# Fitting a minibinder to a heme oxygenase

A histidine beside a largely hydrophobic pocket is the landmark of the site on this target, the biliverdin-producing heme oxygenase from Rhodobacterales. Every structure and binding outcome here is a computational prediction, not a measurement.

Target: MMKTDFRHALRERTRTDHDLLDRMITTLDIAQLHDFRVFLQIHHCCFLVMQSRSLDQGLSTAPLSSMIDGLAMDLNIVSCNQSEIDLPIPSALDPLSIDYMVAGSRLGSKILYKRWSASTHPCVQRANTYFGQTSDPKLWSETCRALSAVPSGSERADIIVEDTKIQFQLFAAAFAKIVTAEDTLS

Starting binder, 64 residues: MTEEEAEDAVEKAVVYLLNAITSKDPDELLSKAKSILEELLKDVSPEEVAKMMEDVIKDLFFYF

Co-folded model of the target and the binder:
């Protein structure tokens, strides 16, 4: 019998939710102004919800705050009204689940950086705070270490898995609502 | 080495490569990634390493 380290188990147990969200987000071309606005809106509203529902301080508390501020600055530059969006609000989120989502998002944003940086649109080029932020290279490794300390069969492990699914689903819900709203206004 | 140890080493190398994309001083990060991959290639075929890198990239990247 092999015991799976919890950080690997977390990845496996949330793979379907993760893959679905990735397919939705990759329909956006973030070099283009319209899709860039949609991207910024999705992330800003979802990160605000995650911040508001965190049970405690975590490894990602400071970087999440910085990411929210950068998204707000960039939304202002692209002249995007921050419409109120009715999202399913979770009751509480384990801070290590938030750490996993933020650390993974910061790594993935380095790939998105290449597409964003190829933009020829002046407004997209000027809105350079979120993608231009320096990320702590230790955030991912420290998050993985903390996850590995959680026993795979524990009650906390099950909470972290569920909270991670909820956050993926939160982003998917935001995508659906914001994309529908943008189509109606355009 | 075990398959899990090889996968963890590949993941570390990929993370160094990703961090090098936005670094002002990428040479040290690239050197660390190269060192890891060179050690892996002593025990693991290049084809297996490439497959592990593909899998890590698919699993690691939150494209959101």
């Amino acid at each position: 019998m092999m015991k799976t380290d919890f950080r690997h188990a977390l990845r496996e147990r949330t793979r379907t939710d993760h893959d679905l969200l990735d397919r939705m987000i990759t329909t956006l071309d973030i070099a283009q102004l319209h899709d860039f606005r949609v991207f910024l809106q999705i992330h800003h509203c979802c990160f605000l919800v995650m911040q508001s529902r965190s049970l405690d301080q975590g490894l990602s508390t400071a970087p999440l705050s910085s990411m929210i501020d950068g998204l707000a600055m960039d939304l202002n530059i692209v002249s995007c009204n921050q419409s109120e969006i009715d999202l399913p609000i979770p009751s509480a989120l384990d801070p290590l689940s938030i750490d996993y989502m933020v650390a993974g998002s910061r790594l993935g944003s380095k790939i998105l950086y290449k597409r964003w940086s190829a933009s020829t649109h002046p407004c997209v080029q000027r809105a350079n705070t979120y993608f231009g932020q320096t990320s702590d290279p230790k955030l991912w490794s420290e998050t993985c270490r903390a996850l590995s300390a959680v026993p795979s069969g524990s009650e906390r492990a099950d909470i972290i898995v569920e909270d991670t699914k909820i956050q993926f689903q939160l982003f998917a819900a935001a995508f659906a609502k914001i994309v529908t709203a943008e189509d109606t206004l355009s | 080495m075990t398959e899990e140890e090889a996968e963890d080493a590949v993941e570390k190398a990929v993370v160094y490569l990703l961090n090098a994309i936005t670094s002002k001083d990428p040479d040290e990060l690239l050197s660390k990634a190269k060192s890891i991959l060179e050690e892996l290639l002593k025990d693991v075929s290049p084809e297996e390493v490439a497959k592990m890198m593909e899998d890590v990239i698919k699993d690691l990247f939150f494209y959101f």

That histidine is target H18. The binder approaches with its first helix and an aromatic tail, positions 60 to 64. Each trial edits the binder and is compared with the template, the best design so far.

## Trial 1: V15->M + L18->F

Problem: Classify the predicted effect of these edits on affinity: enhancing, neutral or detrimental?

Solution: Detrimental. In the first helix, V15 touches target L107 and W140, and L18 touches target L107 and I111. The variant cannot be placed reliably, perhaps because larger side chains crowd this patch. The template stays.

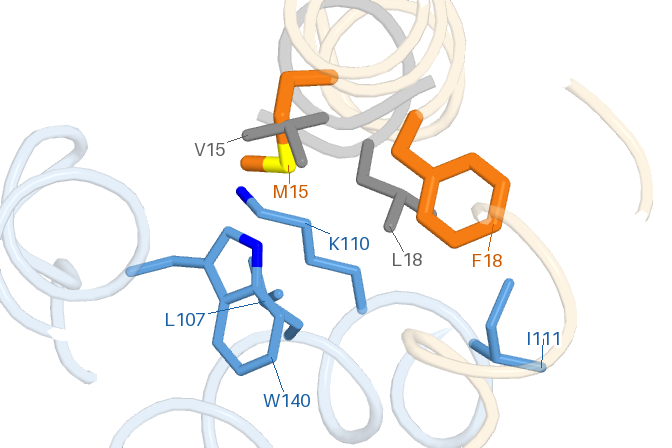
V15->M + L18->F near target L107, I111 and W140, with old side chains gray, new ones orange and target residues blue. In every panel, a dashed line is a polar contact in that particular model; the text follows the consensus of the predictions, so the two can differ.

## Trial 2: D8->S

Problem: Is this edit bad news for predicted binding?

Solution: No, neither good nor bad. Serine gives up a salt bridge to target R7 and a hydrogen bond to target H8, so these links seem dispensable. The template keeps D8.

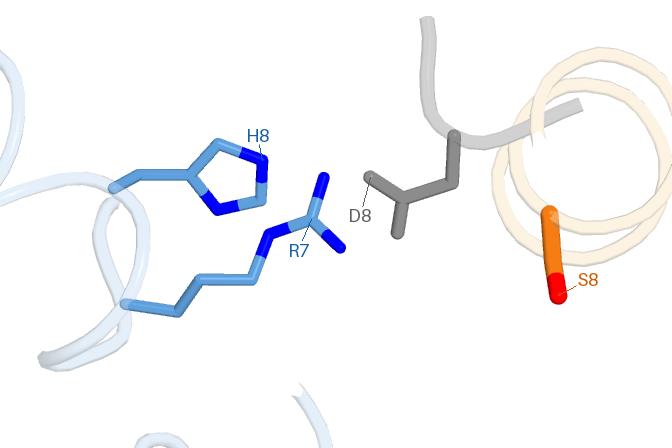
D8->S beside target R7 and H8.

## Trial 3: D59->N + Y63->F

Problem: Is modelled binding preserved in this variant?

Solution: Preserved and greatly improved. N59, just before the tail, trades a salt bridge with target R15 for a backbone hydrogen bond. F63 retains tyrosine's contacts with target D22 and T26 and adds I111. Shedding the hydroxyl may suit that greasy neighbor, though neither edit is isolated. Both enter the template.

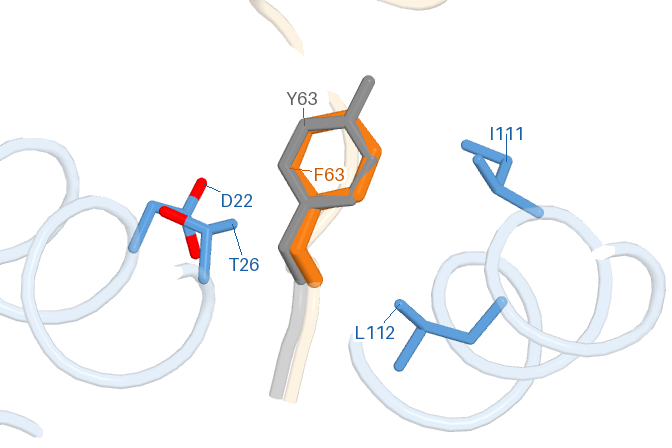
Y63->F among target D22, T26, I111 and L112.

## Trial 4: E4->D + D8->L + F61->Y

Problem: Suppose these edits are introduced. What happens to predicted binding?

Solution: It weakens. Position 4 hardly engages either way, and L8 loses the salt bridge to target R7. F61 lies against target L107, I111 and W140, whereas Y61 turns toward target R11, H18 and Y100. Leaving that hydrophobic patch is a plausible cost. The template stands.

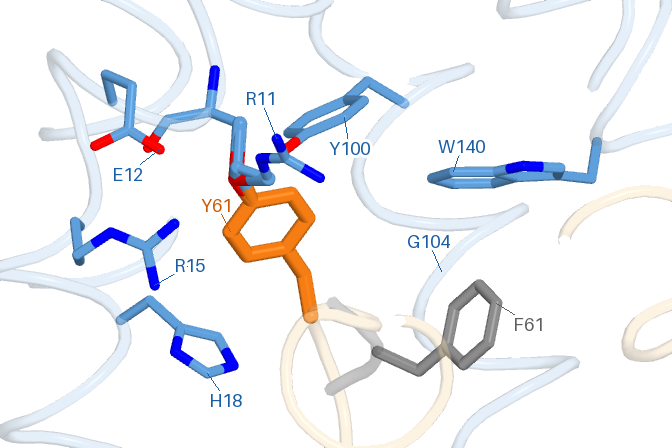
F61->Y with target R11, H18, Y100 and W140.

## Trial 5: E11->R + F63->D

Problem: Good or bad for predicted binding?

Solution: Very bad, and no dependable pose emerges. E11 pairs with target R7 and hydrogen-bonds to target W140, so arginine would bring like charges together. D63 would put an acid beside target D22 and I111. Either could be responsible, and neither is kept.

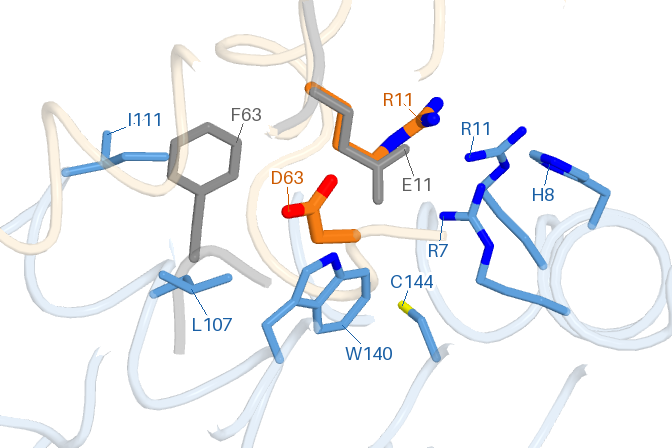
E11->R + F63->D laid onto the template's pose, with target R7, R11, I111 and W140.

## Trial 6: L29->M + I57->F + F63->V

Problem: True or false: this variant is predicted to bind less well than the template.

Solution: True, far less well. M29, in the second helix, only grazes target P137, while position 57, in the third, still meets target I111. V63 swaps target I111 for L112, and binder F61 loses target W140. Valine may be too small to brace the tail. The template is unchanged.

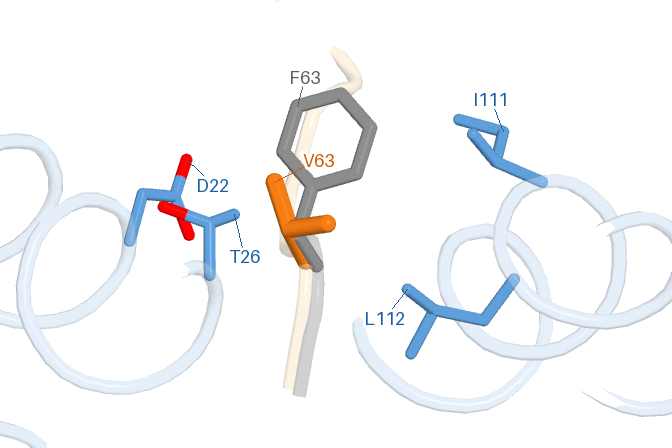
F63->V near target D22, T26, I111 and L112.

## Trial 7: E4->I + L18->V + F64->D

Problem: Are these edits enhancing, neutral or detrimental to computed affinity?

Solution: Detrimental. I4 finds no lasting partner, and V18 keeps leucine's neighbors. F64 fills the pocket lined by target L21, I25, H43, M101 and F171, but D64 sits outside it, near the like charge of target D22. That looks the likeliest cost. The edits are dropped.

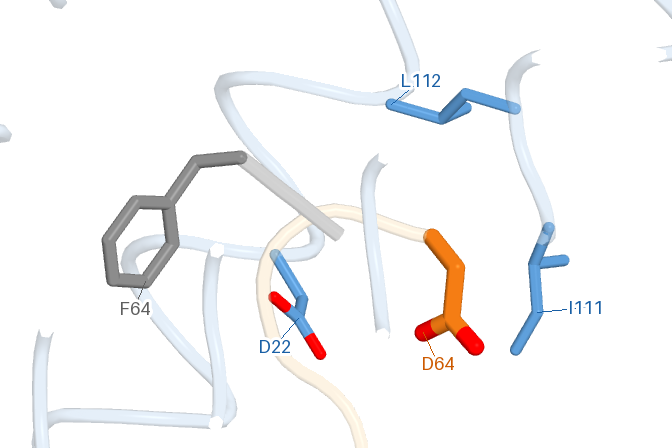
F64->D near target D22, I111 and L112, with the old binder laid onto the new pose.

## Trial 8: T22->L

Problem: Does this edit spell bad news for modelled binding?

Solution: No, it makes little difference. Leucine still rests against target Y113 and G132 but loses hydrogen bonds to target K110 and the Q133 backbone. A new backbone bond from binder I21 to target K110 may compensate. The template retains T22.

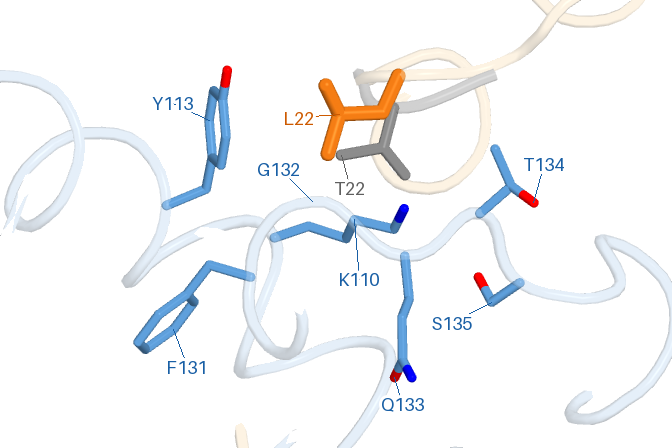
T22->L beside target K110, Y113, G132 and Q133.

## Trial 9: L60->F

Problem: Does predicted binding survive this edit?

Solution: It survives and improves greatly. Leucine touches target R11 and W140, phenylalanine only R11, while binder F63 gains target L112. An aromatic face can lie favorably against arginine, but the contacts alone do not explain so large a gain. F60 joins the template.

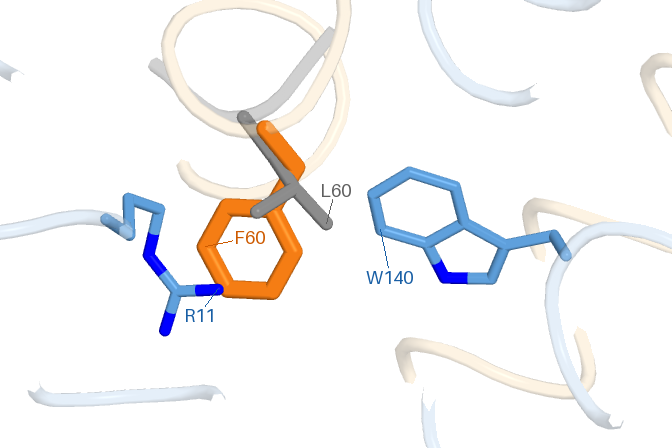
L60->F with target R11 and W140.

## Trial 10: E4->D + N59->Y + F61->Y

Problem: What would these edits do to predicted binding?

Solution: They would probably weaken it. D4 gains a salt bridge to target K3, and Y59 reaches target W140 and Y100. However, Y61 moves from target L107 and W140 toward T26 and L112, and binder F62 loses its packing with target H18 and Y100. The rearranged tail seems to outweigh the additions. The template stays.

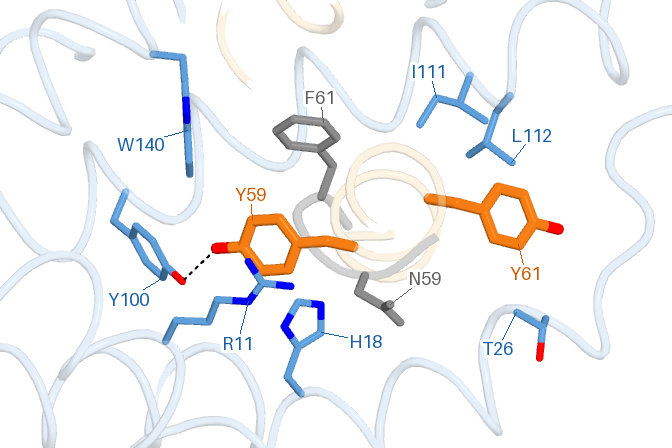
N59->Y + F61->Y with target H18, T26, Y100 and W140, the old binder laid onto the new pose.

## Trial 11: D8->N + L29->H + F60->L

Problem: Are these edits good or bad for computed binding?

Solution: Very bad. N8 replaces the salt bridge to target R7 with hydrogen bonds, and H29 only brushes target P137. L60 leaves target R11 for L107 and W140. Since this undoes the gain of trial 9, it is the chief suspect. None is carried forward.

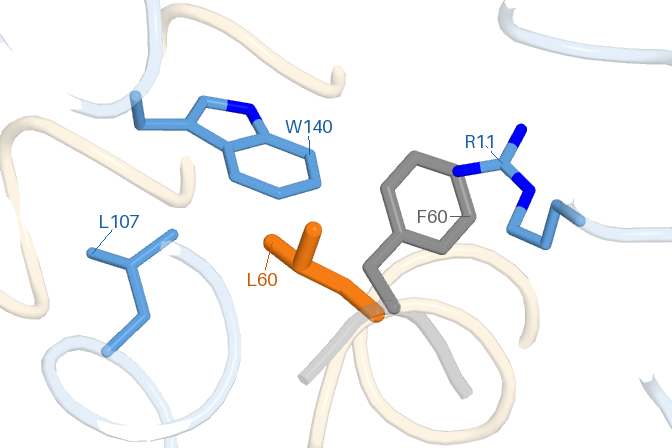
F60->L near target R11, L107 and W140.

## Trial 12: E4->G + V15->I + I57->V

Problem: True or false: modelled binding now falls below the template's.

Solution: True, by a wide margin. Positions 4 and 57 contribute little contact before or after. I15 adds target P137 to L107 and W140, but binder L18 loses target L107 and binder E11 loses its bond to target W140. Extra bulk may displace the helix, or glycine may loosen it. The template holds.

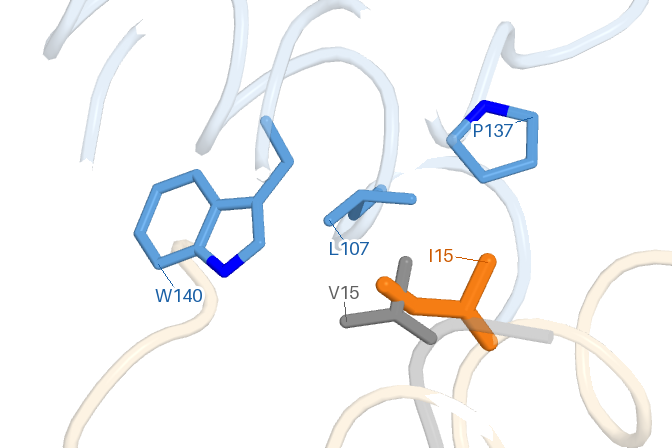
V15->I against target L107, P137 and W140.

## Trial 13: L18->R + T22->E + F63->V

Problem: Classify the expected effect on affinity: enhancing, neutral or detrimental?

Solution: Strongly detrimental, with no trustworthy pose. R18 would bring positive charge to target L107, K110 and I111, where leucine lies. E22 introduces an acid where threonine bonds to the target Q133 backbone, and V63 removes a ring from target I111 and L112. The blame cannot be divided, and the template remains.

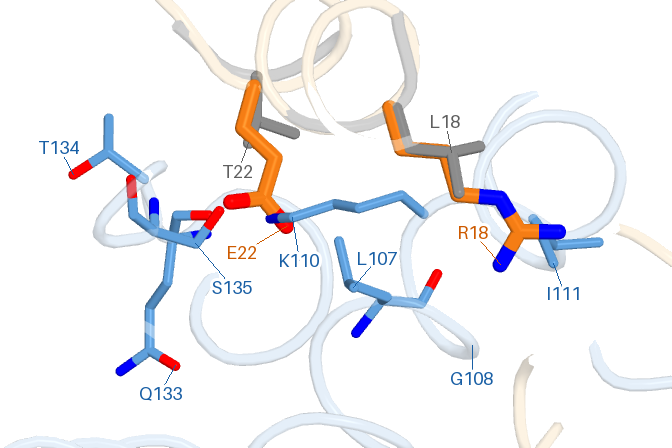
L18->R + T22->E laid onto the template's pose, with target L107, K110, I111 and Q133.

## Trial 14: F60->W + F64->Y

Problem: Is this pair bad news for predicted binding?

Solution: Yes, it is bad news. W60 meets target R11 just as phenylalanine does. Y64 shifts from target M101, F168 and F171 toward G108, I111 and L112. Vacating the pocket's depths may be the cost, though tryptophan could also matter. The pair is dropped.

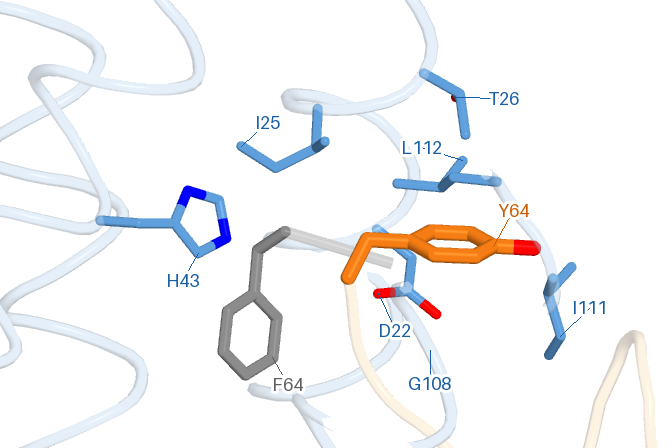
F64->Y among target I25, H43, G108, I111 and L112.

## Trial 15: F62->M

Problem: Is computed binding preserved with this edit?

Solution: No, it is reduced. F62 nestles among target H18, Y100, M101, S105 and F168, with a backbone hydrogen bond to target G104. Methionine makes only glancing contacts, and binder F63 and F64 lose interactions too. The rigid ring apparently anchors the tail, and it stays in the template.

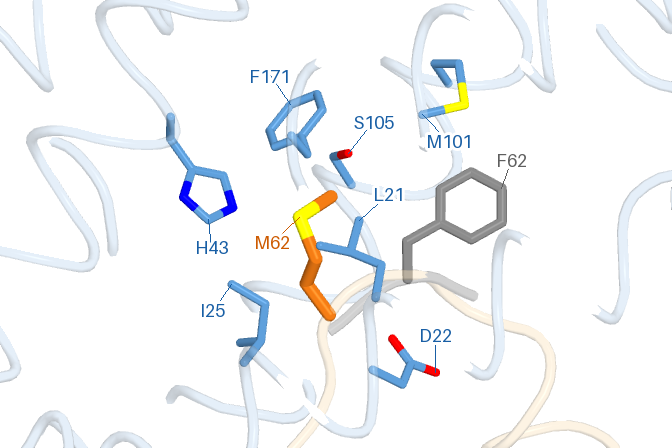
F62->M with target D22, H43, M101 and S105.

## Trial 16: K12->M + N19->S + F64->Y

Problem: Suppose the binder takes these edits. How does predicted binding respond?

Solution: It improves. M12 reaches target S141, where lysine has no steady partner. S19 lies against target S135 and P137, hydrogen-bonding to the S135 backbone. Y64 again moves to target G108, I111 and L112, but now binder F63 occupies the pocket by target L21, H43 and F171. That exchange or the closer helix contacts may explain the difference from trial 14. All three enter the template.

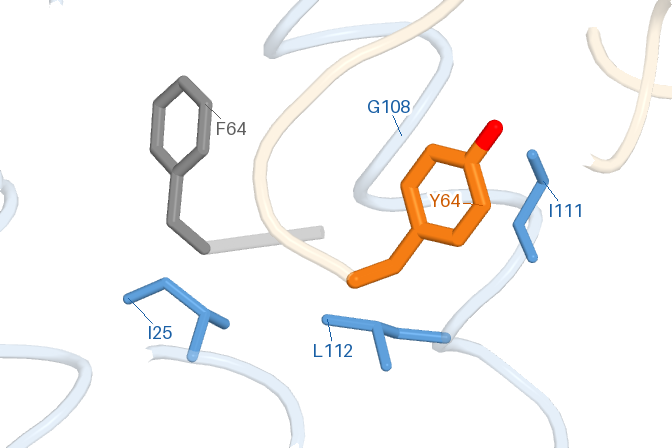
F64->Y near target G108, I111 and L112, with the old binder laid onto the new pose.

## Trial 17: S19->T + F61->Y

Problem: Good or bad for modelled binding?

Solution: Bad. T19 keeps target P137 but loses S135. Y61 leaves target L107, I111 and W140 for M101, S105 and F168, while binder F62 loses target Y100 and M101. Tyrosine here again seems to rearrange the tail, although it is never tried alone. The template stands.

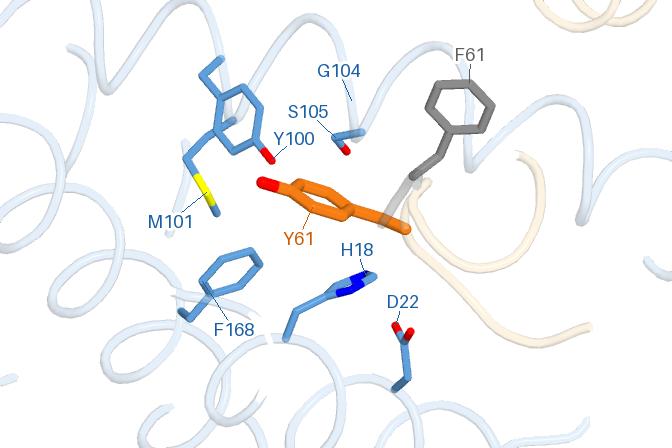
F61->Y among target H18, M101, G104, S105 and F168.

## Trial 18: I21->E + L29->E + F63->M

Problem: True or false: this variant is expected to bind less well than the template.

Solution: True, much less well. E21 trades packing with target K110 for a salt bridge to target K114, and E29 touches target P137. M63 abandons the pocket by target L21, H43 and F171 for I111. Losing that ring plausibly outweighs the new charge pair. The edits are not kept.

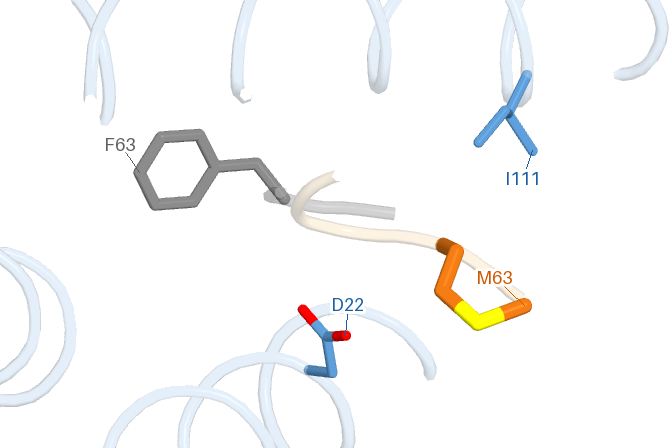
F63->M near target D22 and I111, with the old binder laid onto the new pose.

## The final design

The best design, from trial 16, carries K12->M + N19->S + D59->N + L60->F + Y63->F + F64->Y. It is predicted to bind far better than the start, with a confidently modelled interface.

Final binder: MTEEEAEDAVEMAVVYLLSAITSKDPDELLSKAKSILEELLKDVSPEEVAKMMEDVIKNFFFFY

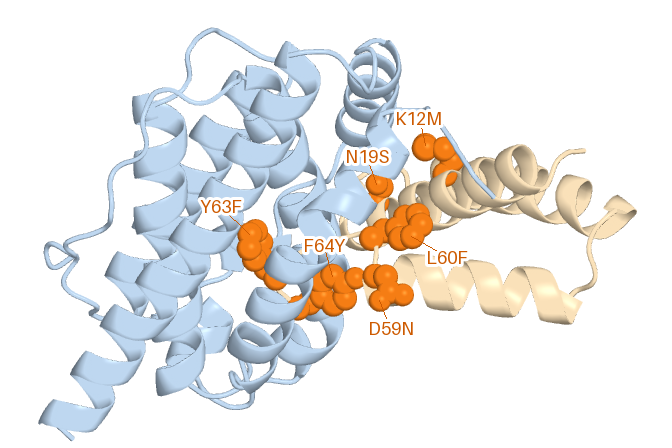
The final complex, target pale blue and binder pale orange, with side chains that differ from the start as orange spheres.

## What this target wants

The predictions favor an aromatic tail. The clearest evidence supports binder F60 against target R11 and binder F62 between target H18, Y100 and F168. They also favor binder F61 on target L107, I111 and W140, and a phenylalanine, finally F63, in the pocket by target H43 and F171.

Along the first helix, the favored designs place medium-sized hydrophobic V15 and L18 against target L107, acidic E11 by target R7 and R11, and small polar S19 by target S135. Binder positions 8 and 22 tolerate the single edits tried.

On evidence mostly from combined edits, the predictions argue against acids at binder positions 63 and 64, nonaromatic side chains at 60, 62 and 63, tyrosine at 61, extra bulk at 15 and 18, and arginine at 11 or 18.